# Mutations at the interface of a nanobody and a DUF1540 protein

The target was a DUF1540 domain-containing protein from Clostridia.

Target sequence: MGNLNCNAASCMHNCDNQCCLNSICVEGSLACQCDETCCSDYEHQKHGSTNMCHIPKDSLTISCQATNCIYNTNKKCDADHVDISGIKAVTENDTVCTTFQARG

Starting nanobody (VHH), numbered sequentially along the chain: EVQLLESGGGEVQPGGSLRLSCAASGFIYRKDYMSWYRQAPGKQREWVSTIAYSGGAAYAESVKGRFTISRDNAKNTLYLQMSSLRAEDTAVYYCAKTKIKGSDYSVSDVDYWGQGTLVTVKP

The predicted pose of the binder on its target:
Amino acid sequence: MGNLNCNAASCMHNCDNQCCLNSICVEGSLACQCDETCCSDYEHQKHGSTNMCHIPKDSLTISCQATNCIYNTNKKCDADHVDISGIKAVTENDTVCTTFQARG
Amino acid sequence: EVQLLESGGGEVQPGGSLRLSCAASGFIYRKDYMSWYRQAPGKQREWVSTIAYSGGAAYAESVKGRFTISRDNAKNTLYLQMSSLRAEDTAVYYCAKTKIKGSDYSVSDVDYWGQGTLVTVKP
């Protein structure tokens, strides 16, 4: 369980830079740097699609395929705080886990 | 709109080497993985190797230590250096553009396939 900040305001799960999902997955099994990661649970918000329960979570389960990240333990993220960047995102590939840090 | 064209296949003796190339045209995102798959006669298409834009790579157990995947991002070209070839390596080899999702390298993750190039290892 970890704290999440996400600036992908175009995501239908985003509320005030927080996430309404109980869990997310960060992809990038071969990532060597943060821009090779993404949030696979990103979902572009369509205009007129407003029937959502938007309860932002203080913490959530973060799964991660980026096993080269120092915070990755058995494909789970141990970081106390995770930042997802995606200000101009229109697809999940436009998102980045900026907390990612490659092992030495 | 992405086109993938393999080359470099041919006939080789056991223990020999070949280098496959895949020229990509069209738009390839920096986060797209490039992969090699192969299909032996009468068998399912199986994953061989995948490489990320920055060079991080993974290999099927059956080819580890014998095959090396690489890419030249400036030329938009993918390579597979095959060494110590065996009869079981005989197959049509396919270049593929794949999603960065997961780590099981399923064929369902492939966005675009090439036409294939035949590699035959003669007994």

All structures and binding effects described here were computed rather than measured and, however plausible, remain predictions.

## The surface around target L30 and E36

The first trial combined binder mutations Y33H and Y105N and came out far behind the starting design in the prediction. In CDR1, Y33 had hydrogen-bonded to the backbone of target S29 and L30 and rested against L30, while Y105 in CDR3 had grazed both. The variant could not be placed reliably, so its contacts were unknown.

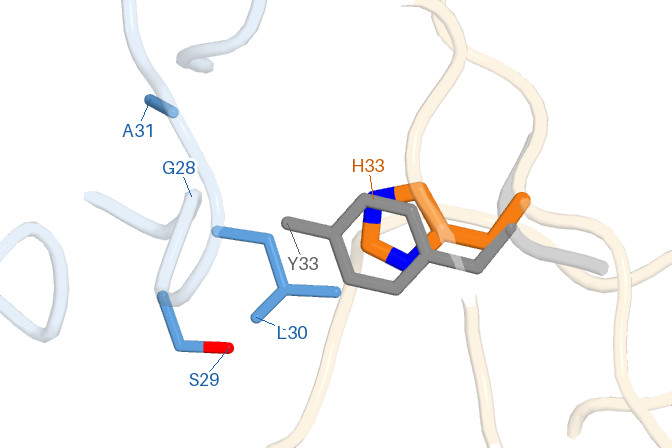
Y33H beside target S29 and L30, with the old side chain gray, the new one orange and target residues blue. Here and below, any dashes link polar atoms that lie close in one sampled model; the discussion ignores those that don't recur across predictions.

T50V with S54F, both in CDR2, also fell far behind. T50 had lain against target L30, and S54 had made backbone and side-chain hydrogen bonds to target E36. Both mutations removed a hydroxyl, but no dependable pose emerged to show whether that mattered.

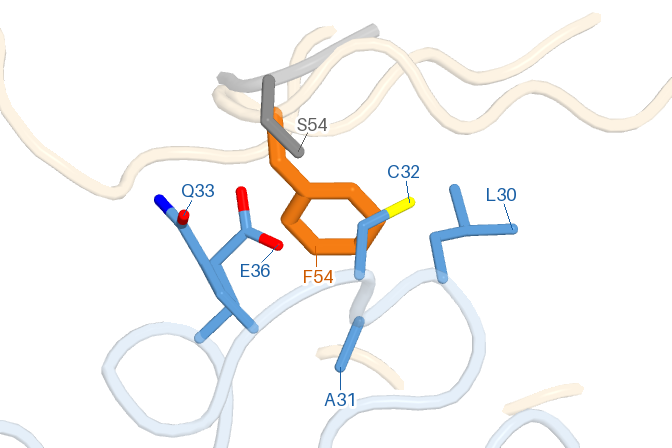
S54F near target C32, Q33 and E36, with the variant laid onto the earlier design's pose.

Y29S with A52G came out ahead and became the running best. Binder position 29 had no persistent target contact before or after, and G52 only brushed target L30, against which alanine had packed. The contacts did not explain the gain.

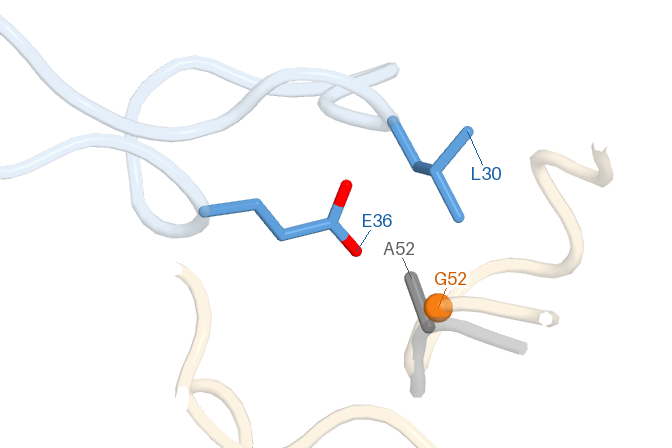
A52G beside target L30 and E36.

Adding S54G and Y105F moved the design ahead again, and both were carried forward. G54 gave up the side-chain hydrogen bond to target E36 but kept the backbone one. F105 settled against target L30, which tyrosine had only grazed. Better hydrophobic cover of the leucine may have helped, although the two effects could not be separated.

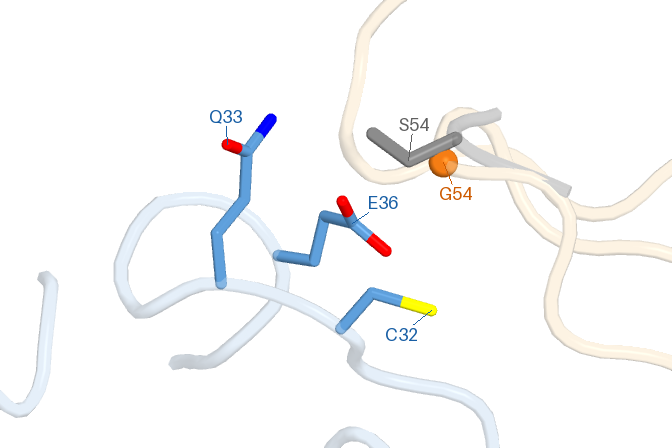
S54G beside target C32, Q33 and E36.

## CDR1 and CDR3 near target N93 and E27

The prediction put K31Q with I100H far behind the running best. Q31 kept lysine's hydrogen bonds to the backbone of target T37, N93 and T95 but stopped packing against D35 and T37. I100 had lain against target E27, T37 and C38, whereas histidine made only glancing contacts. Binder G102 lost its backbone hydrogen bond to target S29, although K101 gained a salt bridge to target E92. Removing a positive charge beside acidic target D35 and E36 was one plausible cost.

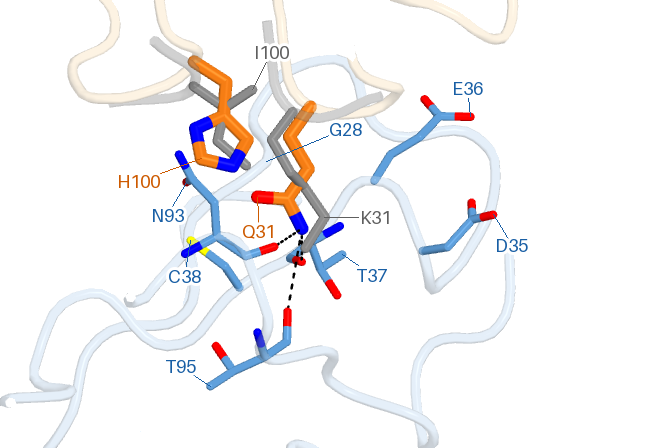
K31Q and I100H among target D35, E36, T37, C38 and N93.

I100P with K101R came out about level, leaving the running best unchanged. Proline traded isoleucine's packing for light contact with target E27 and G28. Where K101 had skimmed target E27, arginine formed a salt bridge with target E92. A loss and a gain may have cancelled, or neither mattered much.

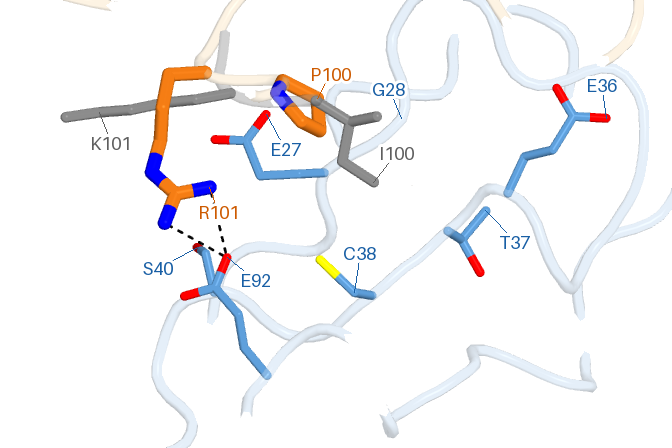
I100P and K101R near target E27, G28 and E92.

## Target L30 and the neighbouring backbone

T50I with G54M finished behind. Like threonine, I50 packed against target L30. M54 kept the backbone bond to target E36 and added packing against C32, Q33 and E36, but binder G102 lost its bond to target S29. Extra bulk in CDR2 may have shifted the seating of CDR3.

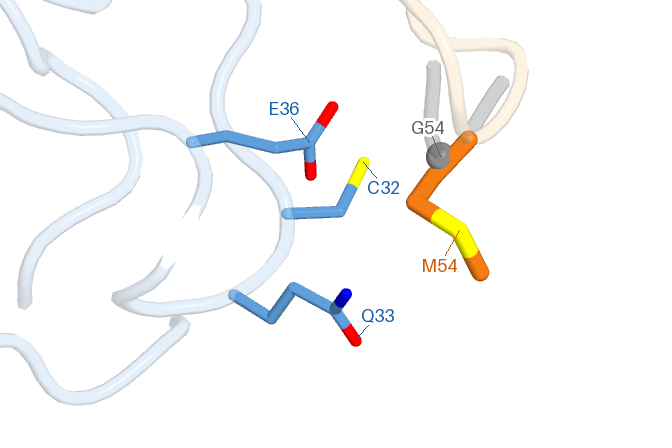
G54M beside target C32, Q33 and E36.

The next trial, G56S with A57G, also came out behind. S56 packed against target L30, where glycine had brushed L30 and C32, and binder position 57 remained marginal. These contacts offered no clear cause, though moving a glycine could have altered the preferred shape of CDR2.

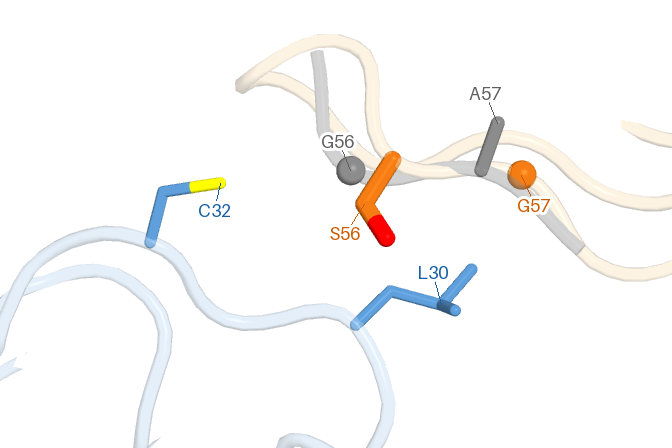
G56S and A57G near target L30 and C32.

Y33Q with K101E trailed the running best in the prediction. Glutamine lost tyrosine's hydrogen bonds and packing at target S29 and L30, while E101 brought a negative charge against target E92. Binder G102 lost its bonds to target E27 and S29, and binder S103 its bond to target K75. Either the missing ring or charge repulsion could have loosened this region.

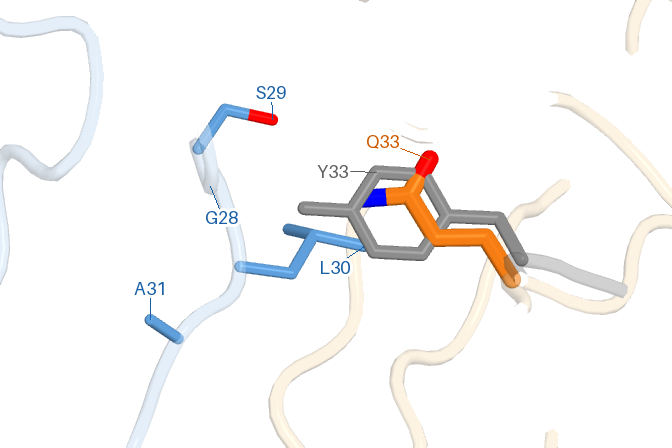
Y33Q beside target G28, S29, L30 and A31.

Pairing K31Q with G52M left the design far behind, without a reliable pose. K31 had been anchored to the backbone of target T37, N93 and T95, and G52 had sat at the edge of target L30. Lost charge and added bulk were both possible causes.

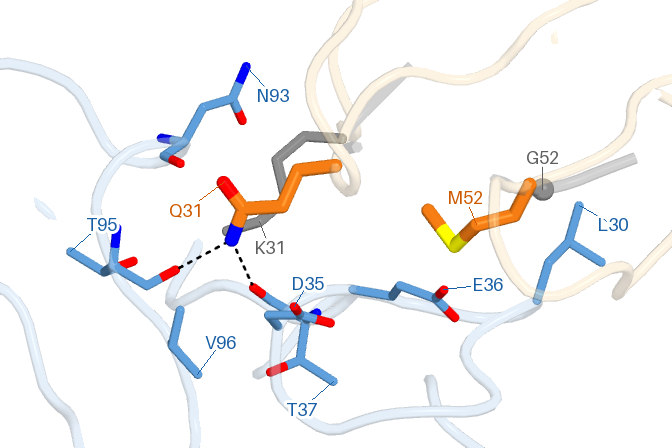
K31Q and G52M near target L30, E36, T37 and N93.

K31R with G56R came out behind. R31 preserved the charge and the hydrogen bonds to the target backbone, adding one to target D35, but no longer packed against target T37. R56 replaced glycine's faint contacts with packing against target L30 and N68 and a hydrogen bond to T67. The richer contacts did not account for the result.

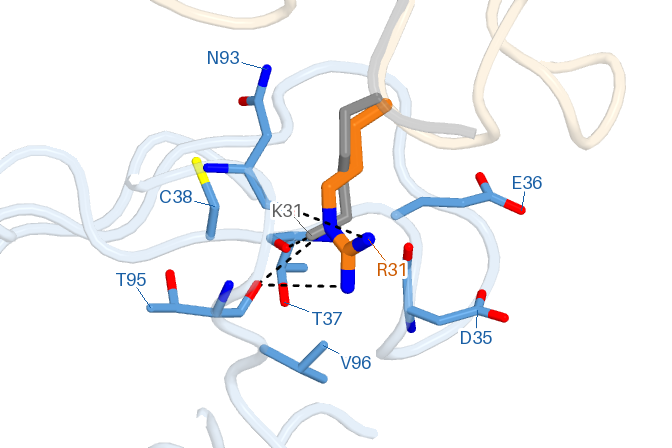
K31R among target D35, T37, N93 and T95.

## The loops facing target E27, D35 and E36

I100P with D109R came out ahead and became the running best. P100 only grazed target E27, giving up isoleucine's packing, and binder position 109 had no lasting target contact in either form. Elsewhere, Y33 gained a hydrogen bond to target S29 and Y53 packed against target E36, while S103 lost its bond to target K75. Proline may have stiffened CDR3, or the charge reversal may have suited this acidic surface from a distance.

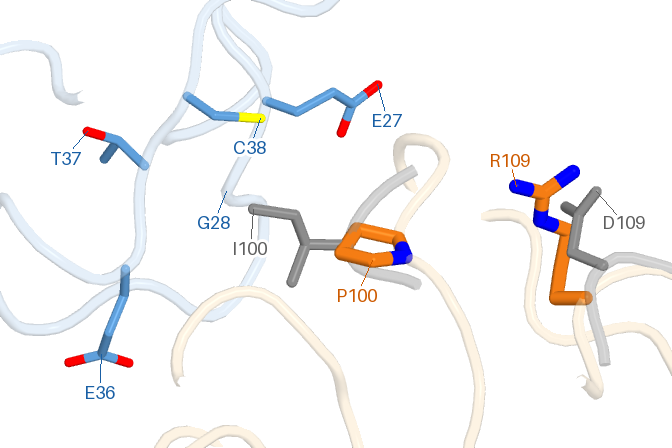
I100P and D109R, shown with target E27, T37 and C38.

R30Y with G54W fell behind this new running best. Y30 replaced a salt bridge to target D35 with packing alone. W54 kept the backbone bond to target E36, lay against Q33 and E36, and hydrogen-bonded to D35, while binder Y53 gained a backbone bond to target E36. These additions may not have offset the lost charge pair or glycine's flexibility.

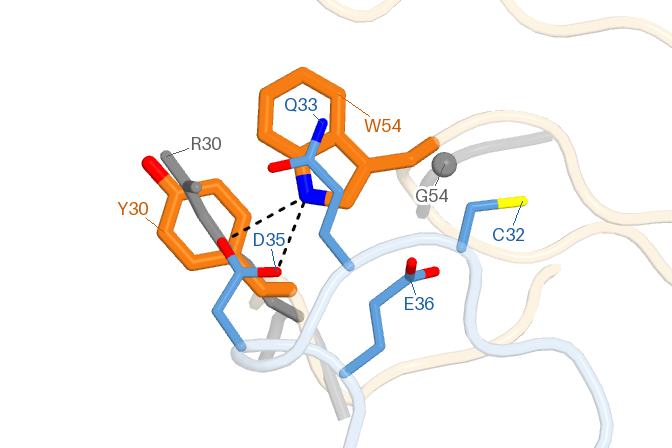
G54W and R30Y beside target Q33, D35 and E36.

S29Y with G54S restored two starting residues and landed far behind. Binder S29 had brushed target N93, whereas tyrosine found no stable partner. S54 added side-chain hydrogen bonds to target Q33 and E36, but K31 lost its packing against target D35 and Y33 its new bond to target S29. Local gains seemed to come at the expense of the wider fit.

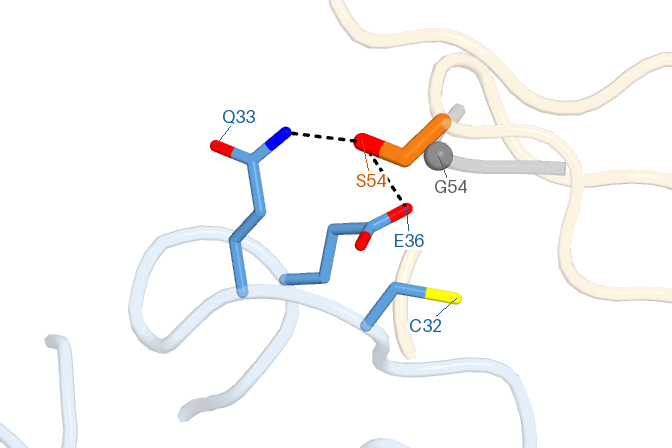
G54S near target C32, Q33 and E36.

R30Y with G52M likewise came out far behind. The salt bridge to target D35 again gave way to packing. M52 pressed against target L30 and E36, which glycine had scarcely reached, while binder K31 and Y53 both lost their packing against E36. Methionine may have crowded them out.

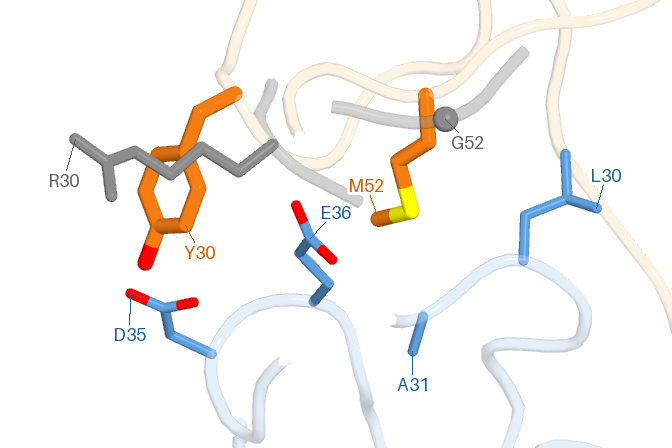
G52M and R30Y near target L30, D35 and E36.

For G54S with G102S, the prediction was again far behind. S54 bonded to target Q33 and E36 and packed against C32. S102 touched target Q65 but lacked glycine's backbone bonds to target E27 and S29, and Y33 also lost a bond to target S29. A side chain at binder position 102 may have hindered the loop's close approach.

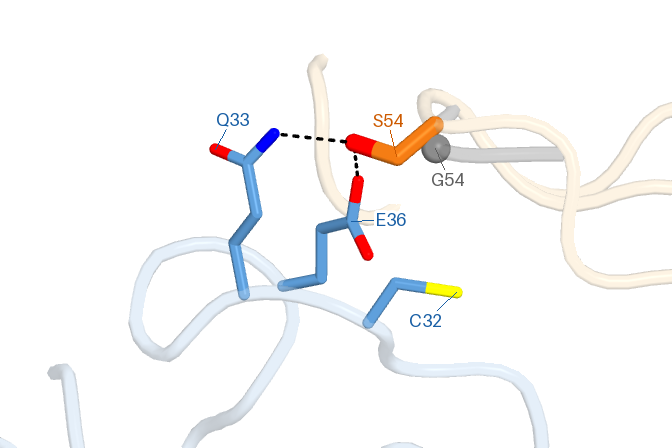
G54S with target C32, Q33 and E36.

G54D with G102A also ended far behind. D54 kept its backbone bond and packed against target Q33 and E36, but placed its carboxylate near that of E36. A102 retained both backbone bonds and met target Q65, and Y53 gained a backbone bond to target E36. With these bonds intact, charge repulsion was a plausible cause, though alanine could also have contributed.

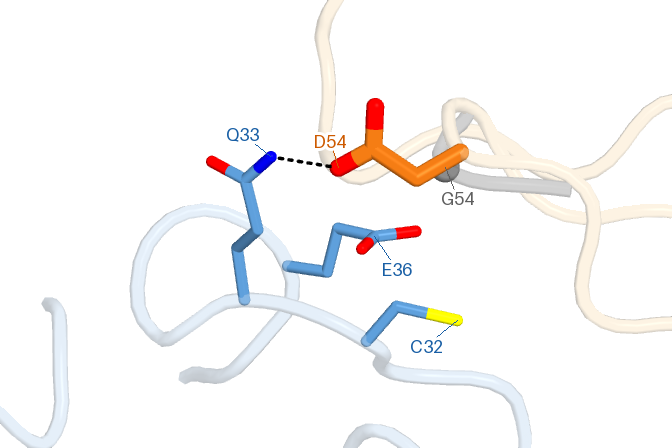
G54D beside target C32, Q33 and E36.

## The interface as a whole

The best design carried Y29S, A52G, S54G, I100P, Y105F and D109R. It came out far ahead of the start in the prediction, with a confidently modelled interface.

Final sequence: EVQLLESGGGEVQPGGSLRLSCAASGFISRKDYMSWYRQAPGKQREWVSTIGYGGGAAYAESVKGRFTISRDNAKNTLYLQMSSLRAEDTAVYYCAKTKPKGSDFSVSRVDYWGQGTLVTVKP

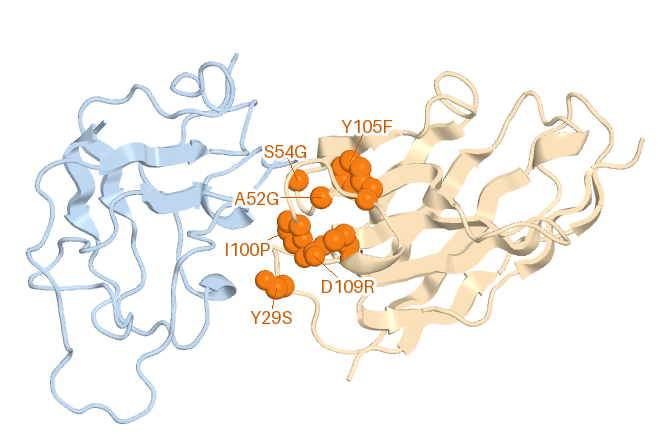
The final complex, with the target pale blue, the binder pale orange and side chains that differ from the start as orange spheres.

The predictions favored a binder that met the target's acidic residues with positive charge, surrounded its L30 and hydrogen-bonded to its loop backbone. In CDR1, R30 formed a salt bridge with target D35, while K31 lay against target D35, E36 and N93 and bonded to the backbone of T37 and T95. Y33 supplied an aromatic ring against target L30, alongside T50, and hydrogen bonds to target S29 and L30. Y53 rested against target E36.

Glycine was favored at binder positions 52, 54 and 102, with G54 bonding through its backbone to target E36, and G102 to target E27 and S29. Because mutations came in pairs, these individual preferences remained inferences. The predictions disfavored designs that enlarged these glycines, replaced R30, K31 or Y33, or set an acidic side chain beside target E36 or E92, even when they gained local contacts.